The target is the plasmid mobilization relaxosome protein MobC from Bacteroidales.

Target sequence: MKANKRDRIVKVRLTNLEYEELTKASKSSKCMSDYFRQRVFRKGVGLIDPKEFIRSMDEICLEMKRIGNNINQLARYVNIHKEEVNQEVLNEVEKKMAEYVIMQDKLNVTWRKLMSIK

Starting minibinder sequence: DQFELYDVLFEQAKKAKKNGDLEMIRALKRVFEAWRGFLRAQMGTGSPDIAILLPEVEAAVEFAEEVEEELEEEEQ

This is the structural model for those sequences.
Amino acid sequence: MKANKRDRIVKVRLTNLEYEELTKASKSSKCMSDYFRQRVFRKGVGLIDPKEFIRSMDEICLEMKRIGNNINQLARYVNIHKEEVNQEVLNEVEKKMAEYVIMQDKLNVTWRKLMSIK
Amino acid sequence: DQFELYDVLFEQAKKAKKNGDLEMIRALKRVFEAWRGFLRAQMGTGSPDIAILLPEVEAAVEFAEEVEEELEEEEQ
């Protein structure tokens, strides 16, 4: 008796501005998730492949989670070794924090593509 | 966990200043700058820890910049 349950969840972090834009754009819809589904899965537009969009967002979110875990591991290493932390460790910390920002930018770009396509 | 990391790295920055270790202060400046970006990327989460820590890391960037400039002048 189970045909088409909505049992998959995708989480996206938004800036305050992006949240306000989503809230305003979804005002005429039943809820934000309904608006999101209509924008991603509406037929006849042809500008966004719904499967590819969701897969791209999932990949970015998973990569950000991996980077965050790596930053936590590096922070733990630094906190344990304190005064023996060398430049190579510092360079790795800097690199991972920068990679997180790059992925956040990719997420923002992907989101803006959705919001600007009609 | 990030608060402890801040204490550790800022102590290293103070040591680099005292030791005249220009390469270490430059490495720490790069970490603080990247950390600033990392925290700014998370401001939208509403976490109070991020809001408390971001100004501290911003001040650490300024400290490292001042130390870097001071040490570079001493080399000339």

Every structure and binding outcome described here is a computational prediction, not a measurement.

The first variant makes the swap Leu5Val in the binder's first helix. Leu5 rests against target Ala75 and Val78, and its backbone hydrogen bonds to target Asn79. The variant is a far poorer predicted binder than the starting design, which remains the baseline. No reliable bound arrangement emerges. Valine is shorter than leucine and less suited to a helix, so it may both underfill the site and unsettle the backbone.

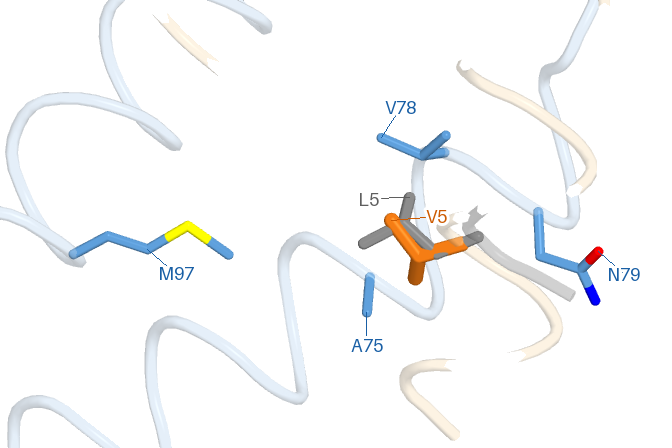
Leu5Val beside target Ala75, Val78, Asn79 and Met97, with the old side chain gray, the new one orange and target residues blue. Each close-up shows one of several predicted models, with close polar atoms joined by dashes; only those that persist from model to model count as bonds in the text.

Trp35Phe changes a residue of the second helix that lies against target Met97. This swap is computed to be favorable, and it enters the baseline. Phe35 keeps the methionine contact, while binder Arg30 gains a salt bridge to target Glu94 and binder Leu9 and Ala27 lose some packing. The smaller ring may let the helix settle differently while still covering the methionine.

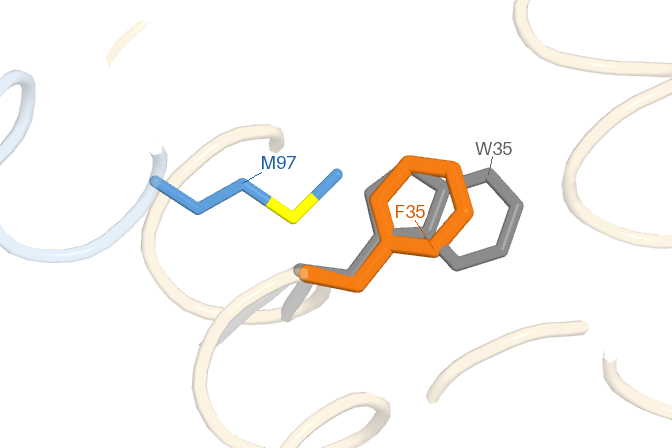
Trp35Phe next to target Met97.

One turn along the same helix, Phe38Val replaces a ring that touches target Ile71, Met97 and Tyr100. The variant is expected to be a much weaker binder and is dropped. It cannot be placed on the target with confidence. A likely explanation is that valine, although hydrophobic, is too short to span this patch.

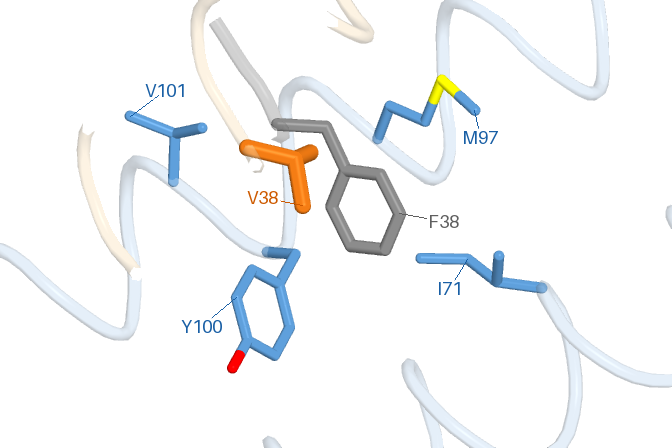
Phe38Val among target Ile71, Met97, Tyr100 and Val101.

The next variant combines Gln2Met, Leu5Phe and Met24Phe. Gln2 has no consistent partner, Leu5 lies on target Ala75 and Val78, and Met24 only grazes target Asn86, Gln87 and Leu90. The combination is far superior by the score and becomes the baseline. Met2 reaches target Ala75, Phe5 keeps the leucine's contacts and adds target Val93 and Met97, and Phe24 settles against target Asn86 and Leu90. Broader burial of nonpolar surface probably explains the gain, but no single swap can take the credit.

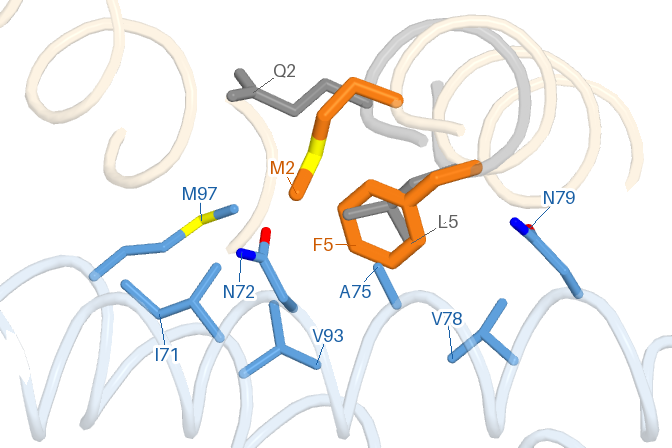
Leu5Phe and Gln2Met with nearby target residues including Ala75, Val78, Val93 and Met97.

Gly37Ala and Phe38His alter neighbors in the second helix. Gly37 brushes target Val101, and Phe38 occupies the patch formed by target Ile71, Met97 and Tyr100. Together they give a poorer predicted binder, and neither is kept. Ala37 remains peripheral, while His38 retains target Met97 and Tyr100 but loses Ile71. Histidine preserves a flat ring, yet its smaller size and greater polarity may suit this hydrophobic site less well.

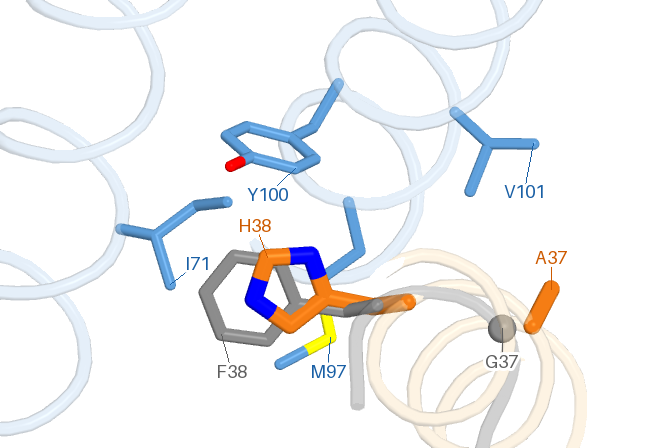
Phe38His and Gly37Ala facing target Ile71, Met97, Tyr100 and Val101.

Val8Glu, Lys15Asn and Phe38Glu come as a set. Val8 touches target Val78 and Lys82, Lys15 forms a salt bridge with target Glu83, and Phe38 sits in its hydrophobic patch. The set is computed to be strongly unfavorable, so the baseline stands. There is no trustworthy complex to inspect. Burying carboxylates against nonpolar side chains is a plausible cost, as is removing the lysine's charge, but these effects cannot be separated.

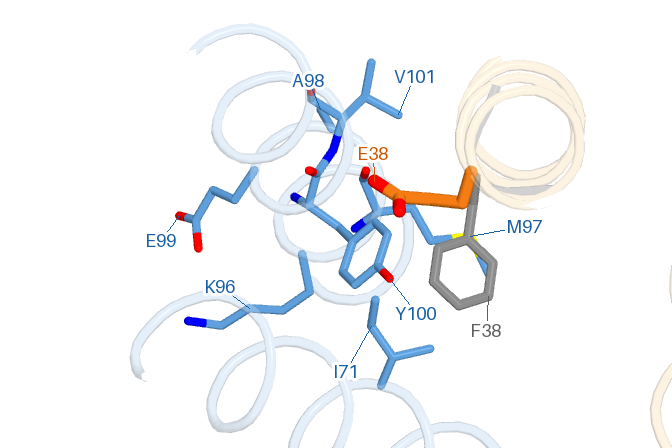
Phe38Glu, laid onto the earlier design's pose, near target Ile71, Met97, Tyr100 and Val101.

Glu23Ser and Phe24Asn lie near the start of the second helix. The Glu23 backbone hydrogen bonds to target Gln87, and Phe24 leans on target Asn86 and Leu90. This variant is a better predicted binder, and both swaps are carried forward. Ser23 keeps the backbone bond and also bonds to target Gln87 through its side chain, while Asn24 hydrogen bonds to target Glu84. Binder Gln12 trades a bond to the backbone of target Lys82 for one to that of Val85, and binder Phe5 loses touch with target Met97. Small polar side chains seem to suit this target loop and the adjoining helix end, though either swap could be responsible.

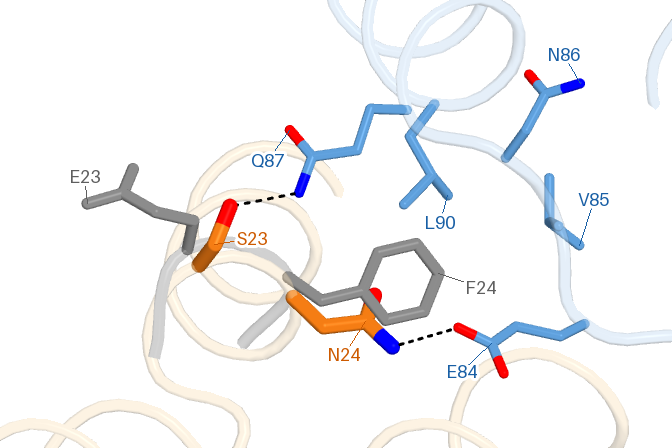
Phe24Asn and Glu23Ser beside target Glu84, Val85, Asn86, Gln87 and Leu90.

Phe38Met, on its own, exchanges the ring on target Ile71, Met97 and Tyr100 for a flexible nonpolar chain. By the score it is far inferior, and Phe38 stays. Met38 touches the same residues, but the distant hydrogen bonds from binder Gln12 and Asn24 to the target loop disappear. A rigid, flat ring may seat the binder in a way that methionine cannot. Touching the same partners does not guarantee an equally good fit.

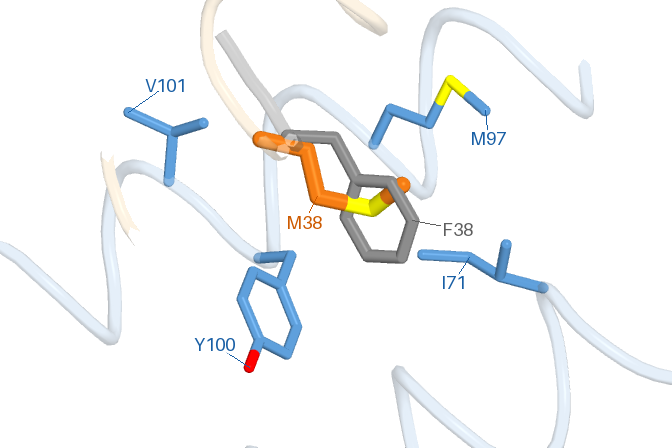
Phe38Met with target Ile71, Met97, Tyr100 and Val101.

Another variant joins Val8Thr and Asn24Phe with Phe38Met. In the baseline, Val8 contacts target Val78, Asn24 bonds to target Glu84, and Phe38 covers its usual patch. The result is expected to be a weaker binder and is set aside. Thr8 adds contact with target Lys82 and a hydrogen bond to Asn79, and Phe24 spreads over target Val85, Asn86, Gln87 and Leu90. However, Met38 misses target Ile71, and binder Asp1, Met2 and Glu4 each give up an interaction. The loss is milder than with Phe38Met alone, suggesting partial compensation from the accompanying swaps.

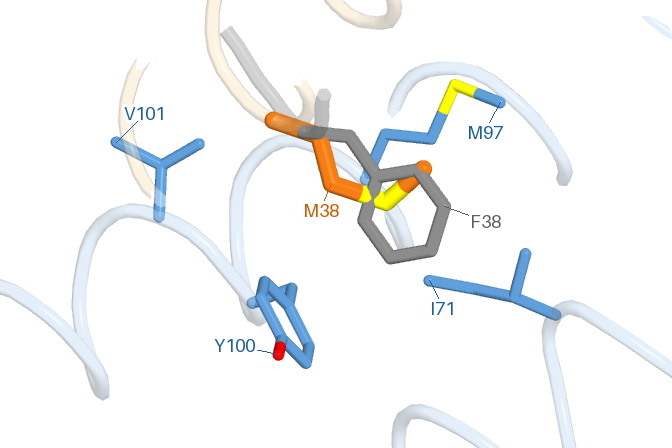
The Phe38Met swap of this combination, near target Ile71, Met97, Tyr100 and Val101.

Glu4Lys, Ser23Leu and Phe35Val affect separate parts of the interface. Glu4 touches target Asn79 and pairs with Lys82, Ser23 bonds to target Gln87, and Phe35 covers target Met97. A much poorer predicted binder results, leaving the baseline unchanged. Its position on the target is unresolved. Each swap has a possible cost: Lys4 would face another positive charge, Leu23 has no hydroxyl to bond with, and Val35 may fall short of the methionine.

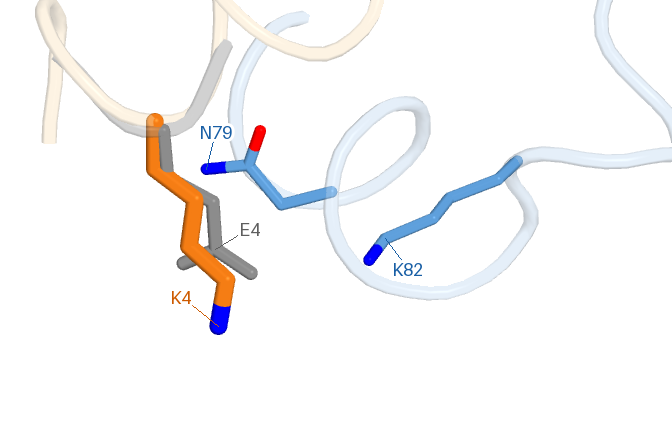
Glu4Lys opposite target Asn79 and Lys82.

Consider Phe5Asn, Leu9Phe and Phe38Asn together. Phe5 contacts target Ala75, Val78 and Val93, Leu9 skims target Val85 and Leu90, and Phe38 meets target Ile71, Met97 and Tyr100. These swaps are computed to be highly unfavorable and are discarded. The prediction yields no dependable binding mode. Replacing two interface rings with small amides probably removes much of the hydrophobic anchoring, while the effect of Phe9 itself is unknown.

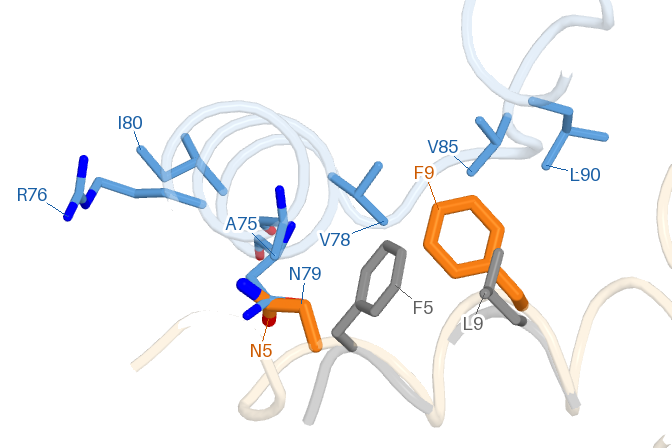
Phe5Asn and Leu9Phe, laid onto the earlier design's pose, near target Ala75, Val78, Asn79, Val85 and Leu90.

Val8Thr now appears alone, replacing a methyl group with a hydroxyl in the side chain that touches target Val78. The variant is inferior by the score, so valine is retained. Thr8 touches both target Val78 and Lys82, and binder Lys15 gains a salt bridge to target Glu83, but binder Gln12 leaves target Glu84 and Val85 for the Lys82 backbone. The cost may come from that rearrangement or from placing a polar group beside a nonpolar partner.

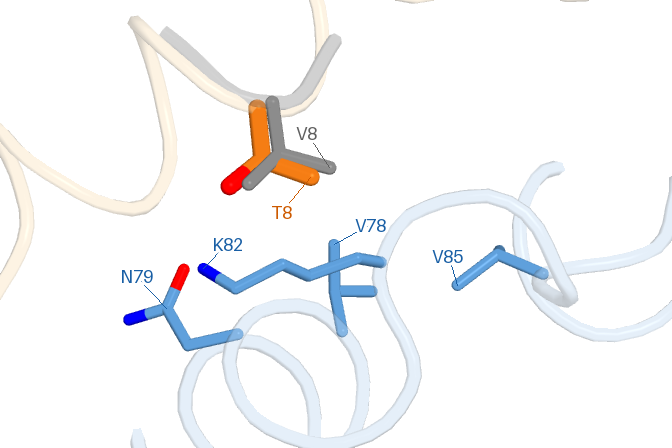
Val8Thr with target Val78, Asn79, Lys82 and Val85.

Glu33Ile in the second helix and Ala60Ser in the third change residues with no lasting target contact. Predicted binding is about the same, and the baseline is kept. Neither new side chain engages the target, which probably explains why these changes in polarity are tolerated.

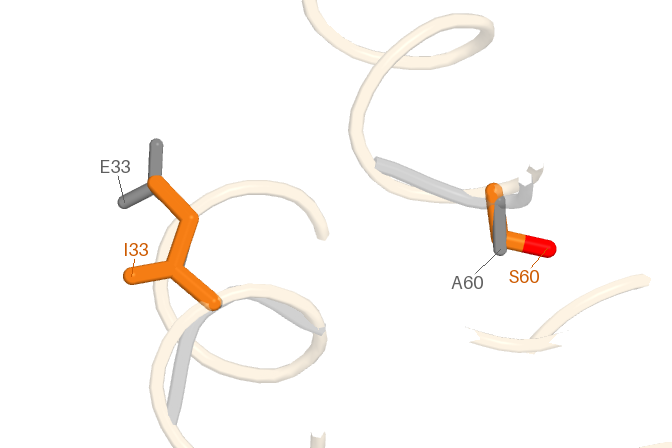
Glu33Ile and Ala60Ser, with no target residue close enough to draw.

In the variant with Met2Tyr, Ala27Gly and Ala41Glu, the changes fall on both contact helices. Met2 lies against target Asn72 and Ala75, Ala27 lightly touches target Gln87 and Leu90, and Ala41 nestles against target Tyr100 and Gln104. This design is expected to be a far weaker binder and is not adopted. No convincing complex is obtained. Tyrosine could crowd its site, glycine could loosen the helix, and glutamate could force bulk and charge into a space suited to alanine.

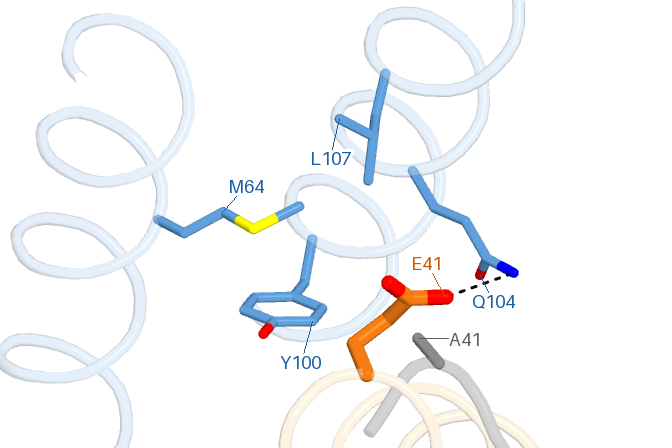
Ala41Glu near target Met64, Tyr100, Gln104 and Leu107.

Asp1Glu is paired with Val31Ala. The Asp1 backbone hydrogen bonds to target Asn79, while Val31 presses on target Leu90. The pair is computed to be unfavorable, and the baseline holds. Glu1 keeps the backbone bond and adds a salt bridge to target Arg76, but Ala31 scarcely reaches target Leu90, and binder Asn24 loses its bond to target Glu84. A salt bridge at an exposed chain end may be worth less than the packing given up.

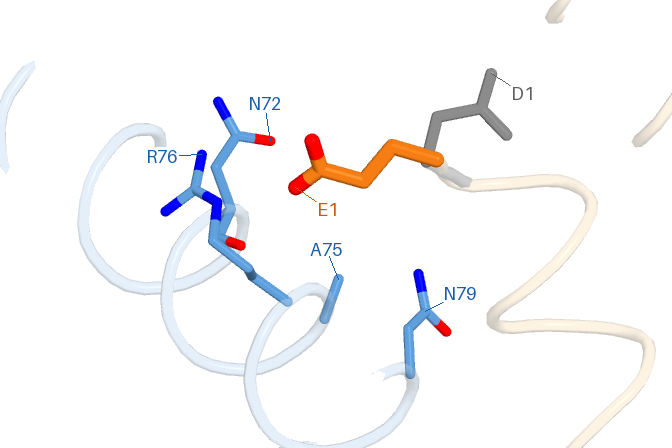
Asp1Glu beside target Asn72, Ala75, Arg76 and Asn79.

Val8Thr and Phe38Met return as a pair, replacing the valine on target Val78 and the ring on target Ile71, Met97 and Tyr100. The variant is a far poorer predicted binder and is rejected. Both new residues keep those partners, and Thr8 adds target Lys82, but binder Gln12 again lets go of target Glu84 and Val85. The earlier variant that also carried Asn24Phe lost less, so Phe24 appears helpful in this background. Asparagine therefore cannot be assumed to be the best residue at that position.

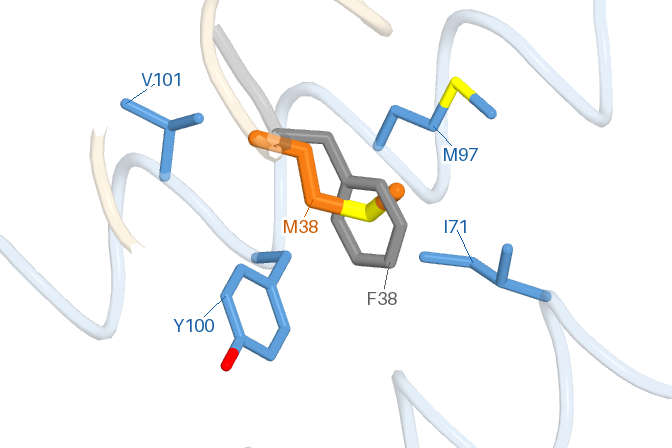
The Phe38Met swap of this pair, with target Ile71, Met97, Tyr100 and Val101.

Glu4Ile and Phe5Met change adjacent residues of the first helix. Glu4 contacts target Asn79 and Lys82, and Phe5 spans target Ala75, Val78 and Val93. Compared with the baseline, the variant is inferior by the score and goes no further. Ile4 still touches target Asn79 but cannot form the salt bridge, and Met5 does not reach target Val93. Either loss could matter, and new hydrogen bonding from the binder's Gly44 backbone to target Asn16 apparently does not compensate.

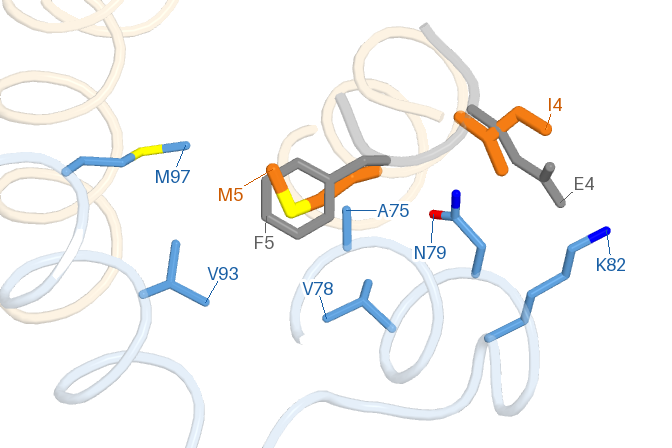
Phe5Met and Glu4Ile facing target Ala75, Val78, Asn79, Lys82, Val93 and Met97.

Glu58Lys reverses a charge on the third helix, where the glutamate has no regular target partner. The swap is computed to be essentially neutral and is not carried forward. Lys58 also stays clear of the target, so its charge presumably has little influence on the interface.

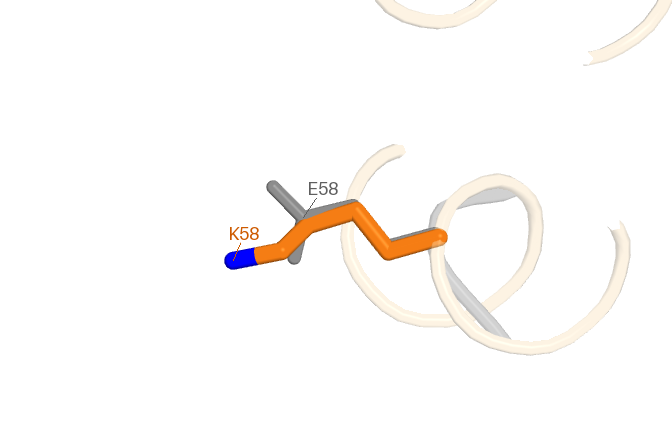
Glu58Lys, with no target residue near enough to be shown.

The best design overall is the baseline established by Glu23Ser and Phe24Asn. Relative to the start, it carries Gln2Met, Leu5Phe, Glu23Ser, Met24Asn and Trp35Phe. It is a far better predicted binder than the starting design, and its interface is modelled with confidence.

Final sequence: DMFEFYDVLFEQAKKAKKNGDLSNIRALKRVFEAFRGFLRAQMGTGSPDIAILLPEVEAAVEFAEEVEEELEEEEQ

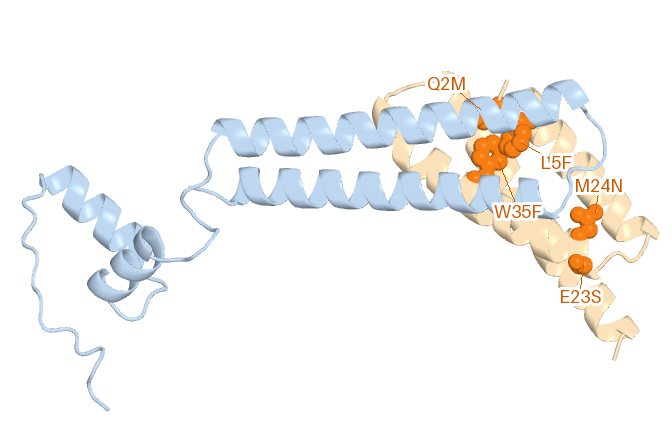
The whole final complex, with the target pale blue, the binder pale orange and side chains that differ from the start as orange spheres.

Against MobC, the predictions favor two helices presenting a hydrophobic face anchored by phenylalanines at binder positions 5 and 38. Phe38, on target Ile71, Met97 and Tyr100, has the clearest support, since every variant that replaces it fares worse. Position 5 seems to need a large nonpolar side chain that extends from target Ala75 and Val78 to Val93. Phenylalanine is preferred to tryptophan at position 35, and valine to threonine at position 8. Binder Met2, Val31 and Ala41 extend this face, although their support comes only from combined swaps.

Around that core, the favored design places complementary polar groups: binder Glu4 with target Lys82, binder Arg30 with target Asn91 and Glu94, and binder Gln12, Ser23 and Asn24 along target Glu84 to Gln87, with phenylalanine also plausible at position 24. The tested changes at binder positions 33, 58 and 60 make little difference. The predictions argue against shrinking the aromatic anchors, putting polar or charged groups into the hydrophobic face, and trading central packing for an extra bond at the rim.